A surface crowded with arginine and glutamate is awkward to bind, because each charge stripped of water needs a new partner. The site on this putative pterin-4-alpha-carbinolamine dehydratase, from an unclassified Streptomyces, posed that problem across two helices and a short loop. All structures and binding effects described here were computed, not measured.

Target sequence: MPSDPLSQKEIEDRLRELPGWAFGDDRIERTYRVGTHRDAGALVAHICAVQDELNHHSELTLGYNTVRLSVNSHDAGDVVTEQDFGLAERVEALAPAHGAS

Starting antibody Fv: VH: DVQLQESGPSLVKPSQTLSLTCSVTGDSITKRSWSWIRKFPGNRLEYMGYVFKSQFTLYNPSLKSRISITRDTSKNQYYLDLNSVTTEDTATYYCANRLLEYWGQGTLVTVSA VL: DIVLTQSPATLSVTPGNSVSLSCRASQSVSDYLHWYQQKSHESPRLLIKFASERASGIPSRFSGSGSGTDFTLSINSVETEDFGMYFCQQGYSPPSTFGGGTKLEIK

Predicted complex (target, then binder):
Amino acid sequence: MPSDPLSQKEIEDRLRELPGWAFGDDRIERTYRVGTHRDAGALVAHICAVQDELNHHSELTLGYNTVRLSVNSHDAGDVVTEQDFGLAERVEALAPAHGAS
Amino acid sequence: DVQLQESGPSLVKPSQTLSLTCSVTGDSITKRSWSWIRKFPGNRLEYMGYVFKSQFTLYNPSLKSRISITRDTSKNQYYLDLNSVTTEDTATYYCANRLLEYWGQGTLVTVSA
Amino acid sequence: DIVLTQSPATLSVTPGNSVSLSCRASQSVSDYLHWYQQKSHESPRLLIKFASERASGIPSRFSGSGSGTDFTLSINSVETEDFGMYFCQQGYSPPSTFGGGTKLEIK
Repeated sequence: MPSDPLSQKEIEDRLRELPGWAFGDDRIERTYRVGTHRDAGALVAHICAVQDELNHHSELTLGYNTVRLSVNSHDAGDVVTEQDFGLAERVEALAPAHGAS
Repeated sequence: DVQLQESGPSLVKPSQTLSLTCSVTGDSITKRSWSWIRKFPGNRLEYMGYVFKSQFTLYNPSLKSRISITRDTSKNQYYLDLNSVTTEDTATYYCANRLLEYWGQGTLVTVSA
Repeated sequence: DIVLTQSPATLSVTPGNSVSLSCRASQSVSDYLHWYQQKSHESPRLLIKFASERASGIPSRFSGSGSGTDFTLSINSVETEDFGMYFCQQGYSPPSTFGGGTKLEIK
């Protein structure tokens, strides 16, 4: 069963618990900064593994020392759902080990 | 109204595991993120960690592999396990939601031989 | 870890007068700075969330201001029930941290 779309108020309330995440264009997104390009690559690799485990994938952009995630739920009509916040929370939990901020 | 109540032992011996329960009423534990905080003698507060709504956890690195926070949705309870305690773990332990809007009454745990 | 430095450590005030309490962060915490009151033998009580929003049920004599690194809790016309400890806490960068507290006491 696809997840139900979240209202804008529900999204905003959830984002107050996730510093650095923002909502726009029916997506939630965050950019992490790391120390080196190699650290950014390692963070991307870890995020990819997590996304495969969850079977929920974001648009990932690897910069020089940044990693940007942008995600919504295609099976709910390209809007934000609880699955998107589940991914965001999992990435928040793993990011400190990579020195990401 | 959301209410939280800590329960568990008030005295734990060094090297043992400190285990506490937080009972939540007035809301389902599945709808929020939940945390443990402790206050040492001398008024120093430490945010120990929390469990996300999605069940992932984030712990204070100062506690490393010693800490575990888990929950039981059927009992509407969540738990703290702190392994290998020393006298430096003597503190008042509080459960609270992640944003610290609702607090339990606190329970003093003394670690002593 | 982000260090929060509260000053002064102790603030003596005559009831009816106004006071300001300071919290300074070692790096920016945006507006993720929250204030708590703790009286003897009680749990902490959330006063101000997100730098300036009063929590539900908090009297209007309490107000918060600041952003980034410098934050202030103001209490207009202090009442006898306001004496106790005050803590700031940042929720911006893990691990979340607390300041060392300011004791508000009767002059």

Antibody residues are marked HC (heavy chain) or LC (light chain) and numbered sequentially along each chain; unmarked residues belong to the target. Each mutant was built on, and compared with, the best design so far, the incumbent.

## Mutant 1

HC R98->K replaced an arginine that lay against E17 and hydrogen-bonded to its backbone. Predicted affinity rose, and the substitution was kept. Lysine preserved the bond without the packing, so the contacts left the gain unexplained.

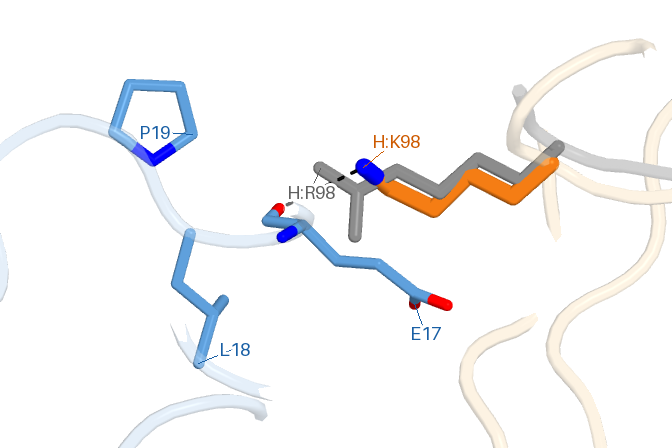
HC R98->K near E17 and P19, with the old side chain gray, the new orange and target residues blue. Throughout, dashed lines are the polar contacts of just the one model drawn; only those that persist from model to model count as bonds in the text.

## Mutant 2

HC F56->H/LC Y32->H/LC F50->K exchanged rings resting on R90, P19 and R16, respectively. Binding became far less likely, by the model, and no reliable pose emerged. Lost hydrophobic surface or repulsion between lysine and R16 may have contributed.

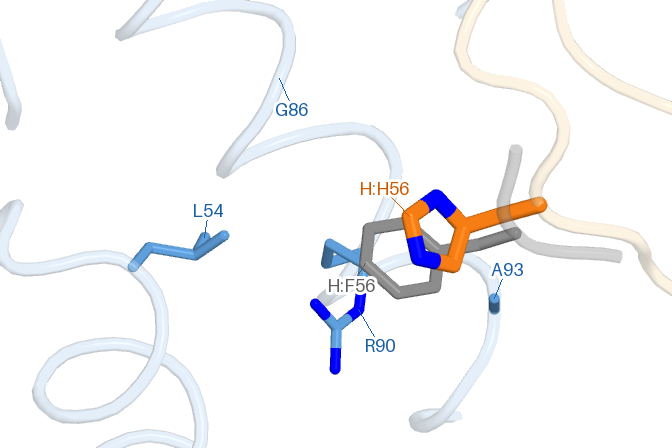
HC F56->H beside R90 and A93.

## Mutant 3

In HC F52->L/HC S54->G/LC Y92->F, the original phenylalanine touched E89, E92 and A93, the serine hydrogen-bonded to E89, and the tyrosine met P19. Predicted affinity fell sharply. The antibody's placement became uncertain, perhaps through reduced packing and a more flexible loop.

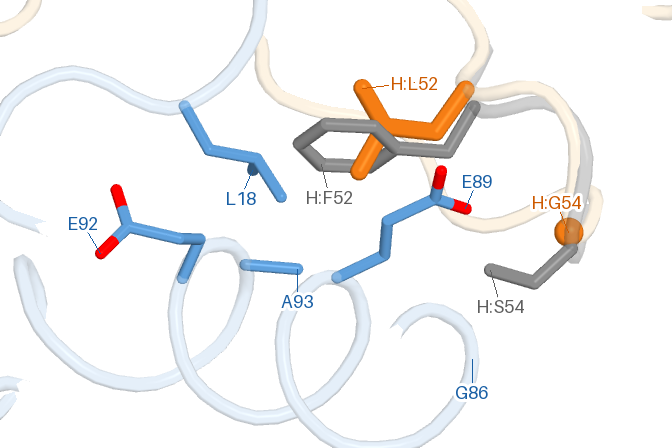
HC F52->L/HC S54->G near E89, E92 and A93.

## Mutant 4

HC F56->Q/LC Y32->W/LC F50->Y again varied the rings on R90, P19 and R16. The modelled interaction became much weaker. With no dependable pose, no single substitution could be blamed.

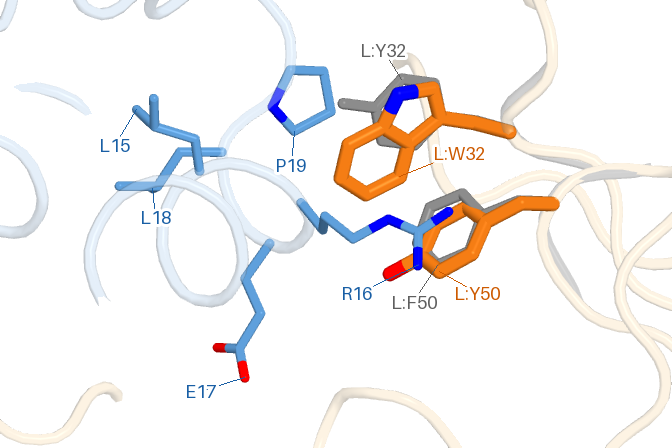
LC Y32->W/LC F50->Y laid onto the incumbent's pose, near R16 and P19.

## Mutant 5

HC K53->R altered a lysine that formed a salt bridge with E82 while lying near the positive R14. The modelled interaction strengthened, making this the incumbent. Arginine gave up that bridge and packed against R14, while HC F52 traded A93 for L18. Arginines can stack despite their like charge, which may explain the gain.

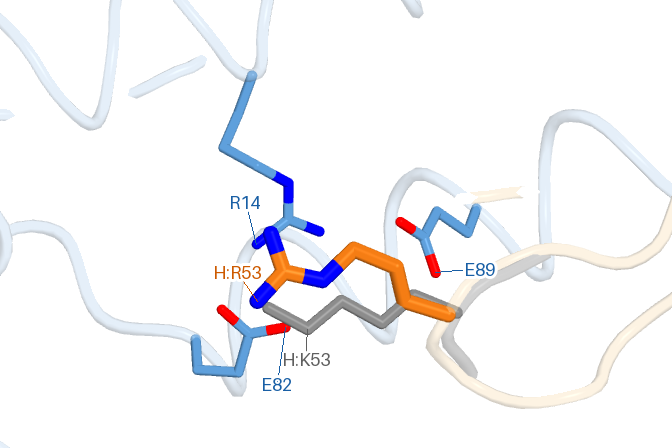
HC K53->R among R14, E82 and E89.

## Mutant 6

HC S33->F removed a hydroxyl hydrogen-bonded to E17. By the model, this mutant was far less likely to bind. It had no trustworthy pose; the ring could not replace the hydroxyl's bond and may have crowded the interface.

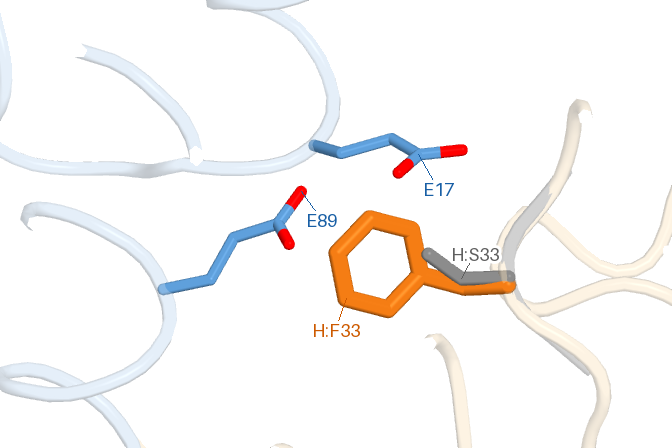
HC S33->F laid onto the incumbent's pose, beside E17 and E89.

## Mutant 7

HC F56->T shrank the residue resting on R90. Predicted affinity hardly moved, and the incumbent stayed. Threonine still reached R90, suggesting that a ring was dispensable, although HC L58 lost contact with P96 and LC Y92 with P19.

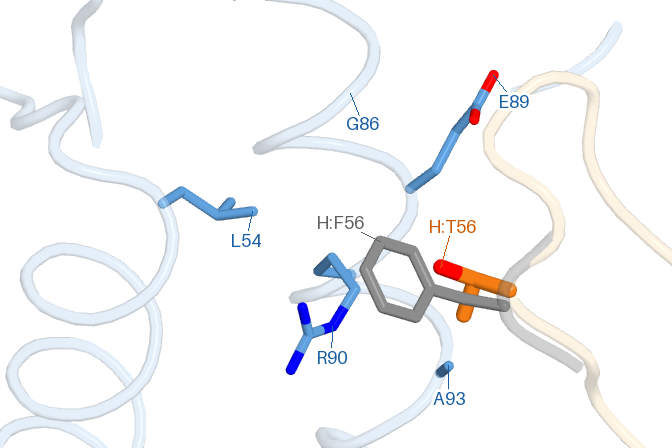
HC F56->T near G86, R90 and A93.

## Mutant 8

LC Y32->R put a charge where tyrosine had covered P19. The modelled interaction weakened. Arginine retained that contact and hydrogen-bonded to the R16 backbone, but LC Y92 slipped off P19. The new bond perhaps failed to repay the loss of an aromatic face against proline.

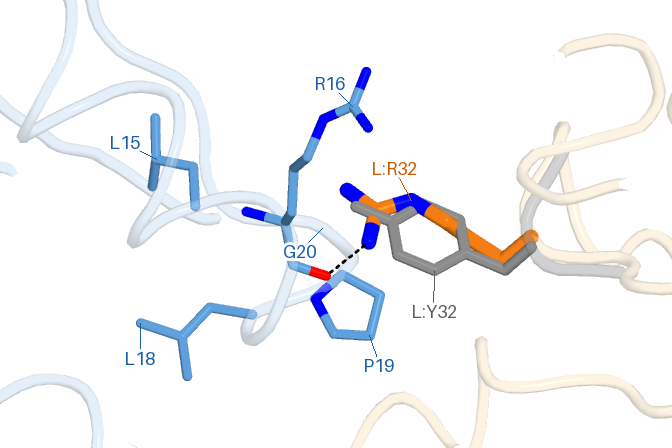
LC Y32->R beside R16 and P19.

## Mutant 9

HC S54->V/HC F56->T/LC Y32->W changed the serine bonded to E89 and the rings on R90 and P19. Predicted affinity rose, and all three substitutions were carried forward.

Valine kept the backbone hydrogen bond to E89 and lay against G86, E89 and R90. Threonine touched R90 and A93, and tryptophan spanned R16 through P19. HC R53 gained a salt bridge with E17 and a backbone hydrogen bond to E89, while HC F52 returned from L18 to A93. HC S33 lost its bond to E17, and LC Y92 its packing on P19. Broader nonpolar coverage probably helped, but neither valine nor tryptophan was tested alone.

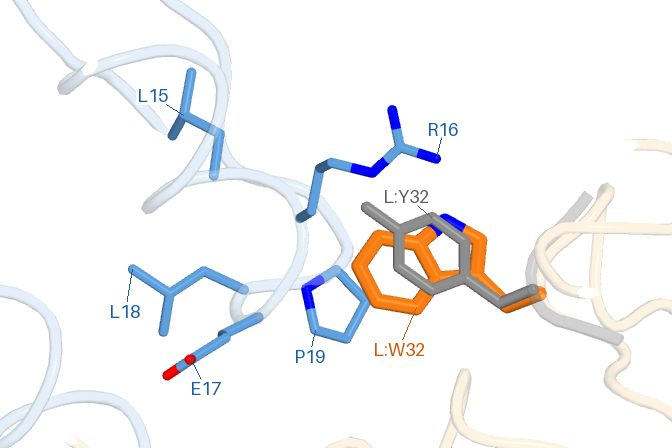
LC Y32->W alongside L15 through P19.

## Mutant 10

LC S52->T added a methyl group to a residue with no lasting target contact. Predicted affinity was essentially unchanged, and the substitution was dropped. Threonine likewise made no persistent contact, presumably lying too far away.

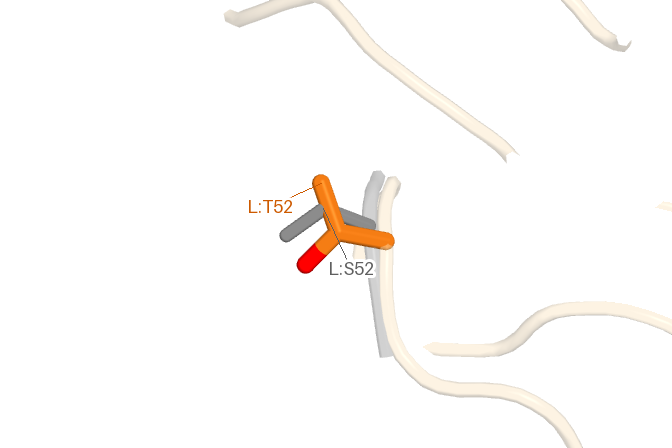
LC S52->T, with no target residue near enough to draw.

## Mutant 11

HC F52->W/HC L99->F/LC E53->S enlarged the ring on E89, E92 and A93, enlarged the leucine on E17, and removed a salt bridge to R16. The model made binding much less likely. The antibody adopted a different pose, with tryptophan on E82 and Q83, phenylalanine on D4 and P5, and serine unengaged. Extra bulk and the missing charge pair may together have dislodged it.

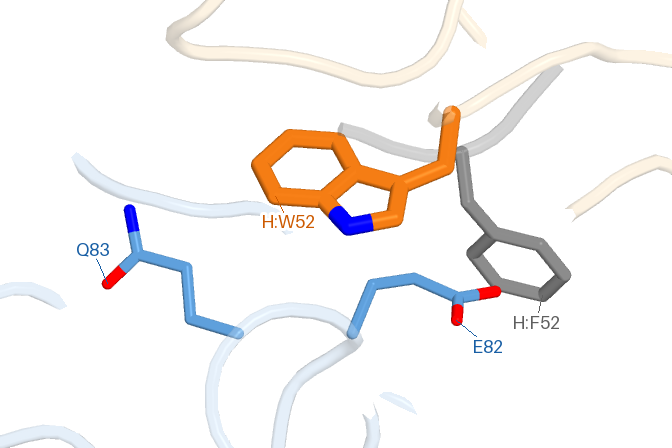
HC F52->W near E82 and Q83, with the incumbent laid onto the new pose.

## Mutant 12

HC R53->N replaced the arginine that lay on R14, formed salt bridges with E17 and E89, and made a backbone hydrogen bond to E89. Predicted affinity dropped steeply, leaving no credible pose. Short, neutral asparagine could form neither bridge, a likely cause.

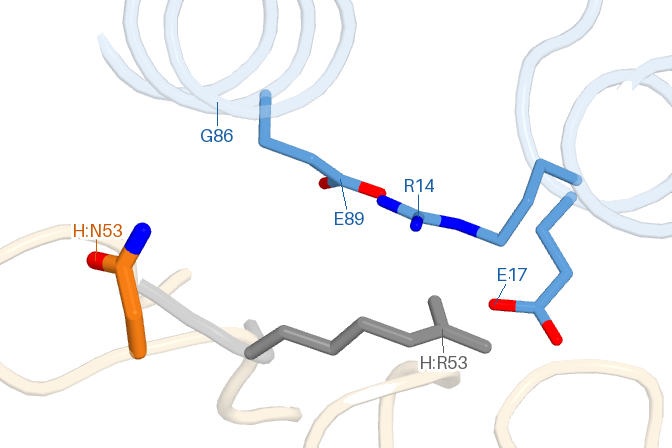
HC R53->N among R14, E17 and E89.

## Mutant 13

HC K31->S/HC S33->F/LC Y92->L changed a lysine without stable contacts, a serine grazing E17 and E89, and a tyrosine brushing P19. The modelled interaction held roughly level, so the incumbent remained.

Phenylalanine packed against E17, L18 and E89 and made a backbone hydrogen bond to E17; the other two stayed peripheral. HC L99 gained R16, but LC W32 lost E17 and L18. Unlike in mutant 6, the ring was tolerated, possibly because the serine's bond was already gone, though the accompanying substitutions could also have mattered.

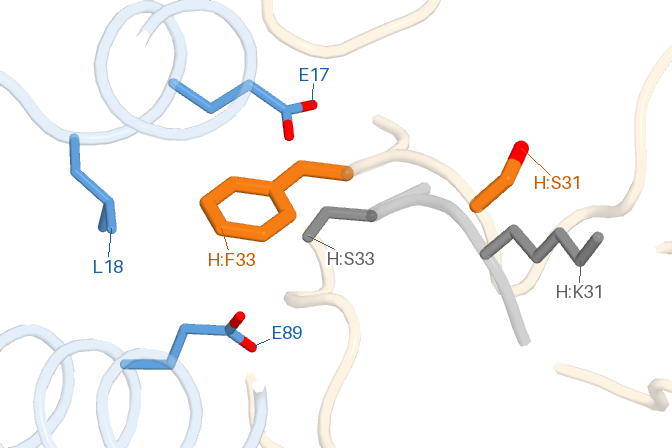
HC K31->S/HC S33->F, with E17, L18 and E89.

## Mutant 14

HC R53->D reversed the charge paired with E17 and E89. Binding was predicted to be far less likely. No pose was convincing, plausibly because both glutamates repelled the aspartate.

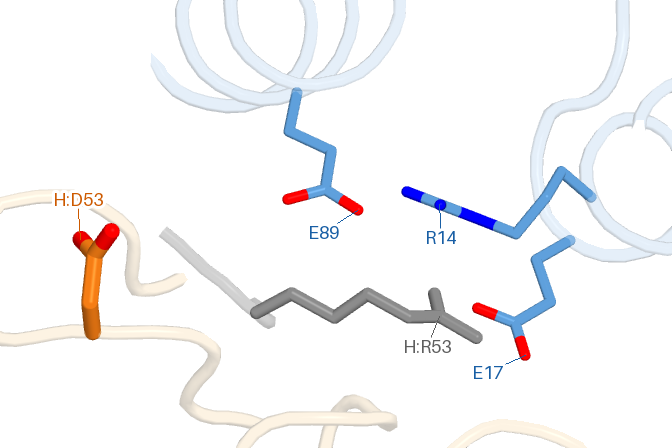
HC R53->D laid onto the incumbent's pose, near R14, E17 and E89.

## Mutant 15

HC F52->Y added a hydroxyl to the ring on E89, E92 and A93. With predicted affinity about the same, phenylalanine was retained. Tyrosine lost E92 but still covered E89 and A93, which apparently sufficed.

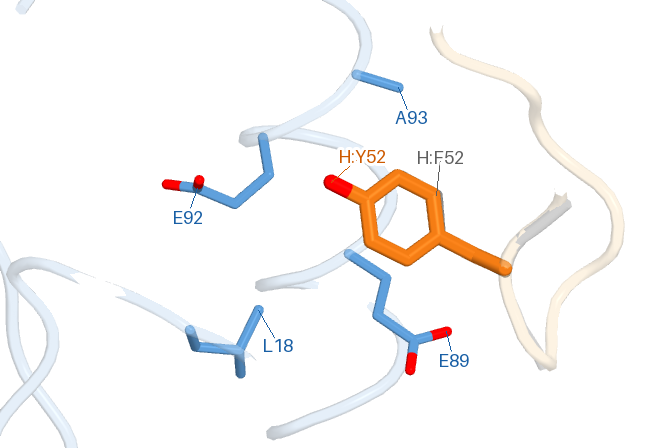
HC F52->Y beside E89, E92 and A93.

## Mutant 16

HC L58->A trimmed a leucine touching A93 and P96. Predicted affinity fell. Alanine held neither contact, probably being too short to reach this nonpolar patch.

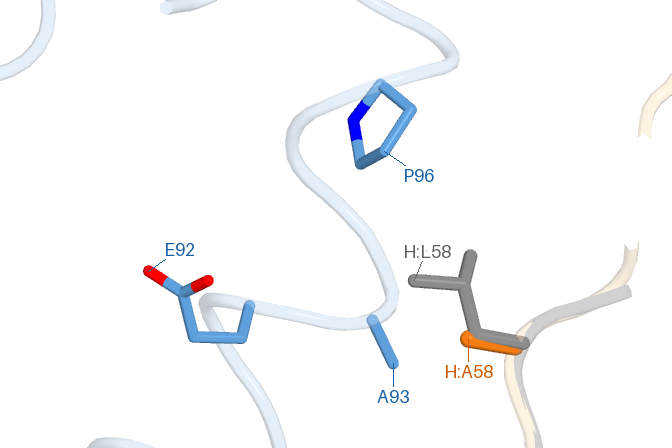
HC L58->A near A93 and P96.

## Mutant 17

HC R53->Y placed a ring where arginine had engaged R14, E17 and E89. A much weaker modelled interaction followed. Tyrosine packed against R14 and hydrogen-bonded to it, but both salt bridges vanished, as did the backbone bond from HC V54 to E89. Contact with R14 seemingly could not make up for the missing charge.

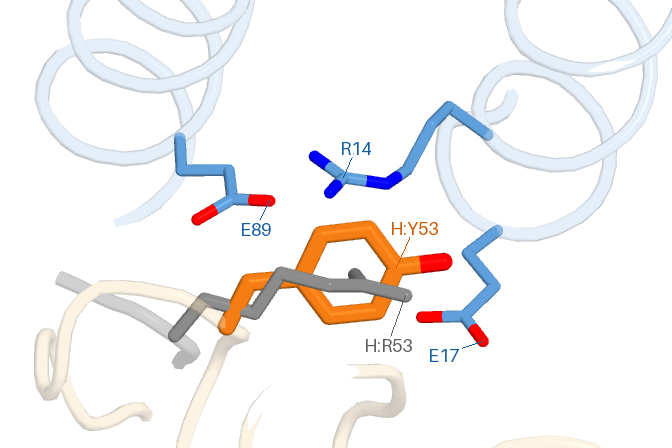
HC R53->Y among R14, E17 and E89.

## Mutant 18

HC L99->Y enlarged the leucine lying on E17. The predicted chance of binding fell heavily. No reliable pose was available to explain this, though the rigid ring may not have fitted.

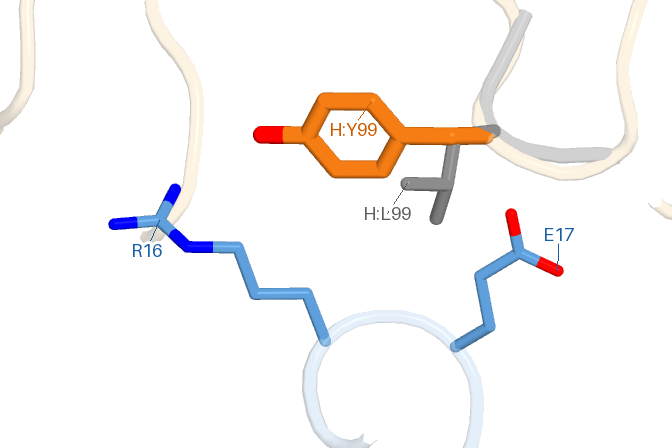
HC L99->Y beside R16 and E17.

## The final design and the site's preferences

Mutant 9 was the best overall, carrying HC K53->R/HC S54->V/HC F56->T/HC R98->K/LC Y32->W. Its interface was confidently modelled, and it was predicted to be far more likely to bind than the starting antibody.

Final sequence: VH: DVQLQESGPSLVKPSQTLSLTCSVTGDSITKRSWSWIRKFPGNRLEYMGYVFRVQTTLYNPSLKSRISITRDTSKNQYYLDLNSVTTEDTATYYCANKLLEYWGQGTLVTVSA VL: DIVLTQSPATLSVTPGNSVSLSCRASQSVSDWLHWYQQKSHESPRLLIKFASERASGIPSRFSGSGSGTDFTLSINSVETEDFGMYFCQQGYSPPSTFGGGTKLEIK

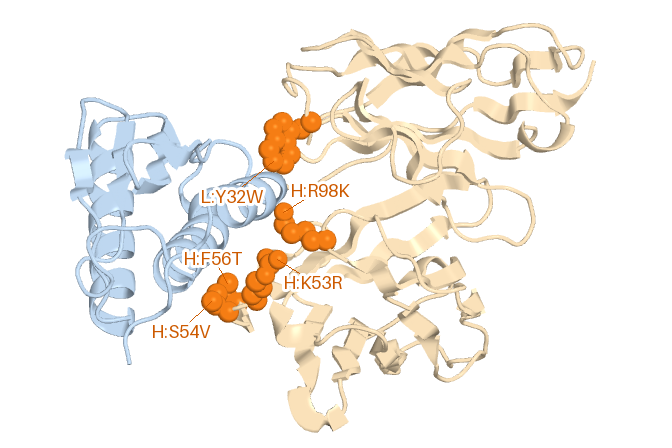
The final complex, with the target pale blue, the antibody pale orange and substituted side chains as orange spheres.

The predictions most clearly favored arginine at HC 53, pairing with E17 and E89 while lying against R14. Along the helix from G86 to P96, they favored phenylalanine or tyrosine at HC 52 and leucine over alanine at HC 58. Valine at HC 54 and threonine at HC 56 suited that helix in combination with tryptophan at LC 32, which covered R16 through P19. Lysine at HC 98 was preferred for the E17 backbone, with leucine at HC 99 alongside. LC F50 and LC E53 gave R16 a ring and a countercharge, although neither was varied alone.

The changes to avoid, by the model, were neutral or acidic residues at HC 53, arginine at LC 32, truncation of HC 58 and aromatic bulk at HC 99.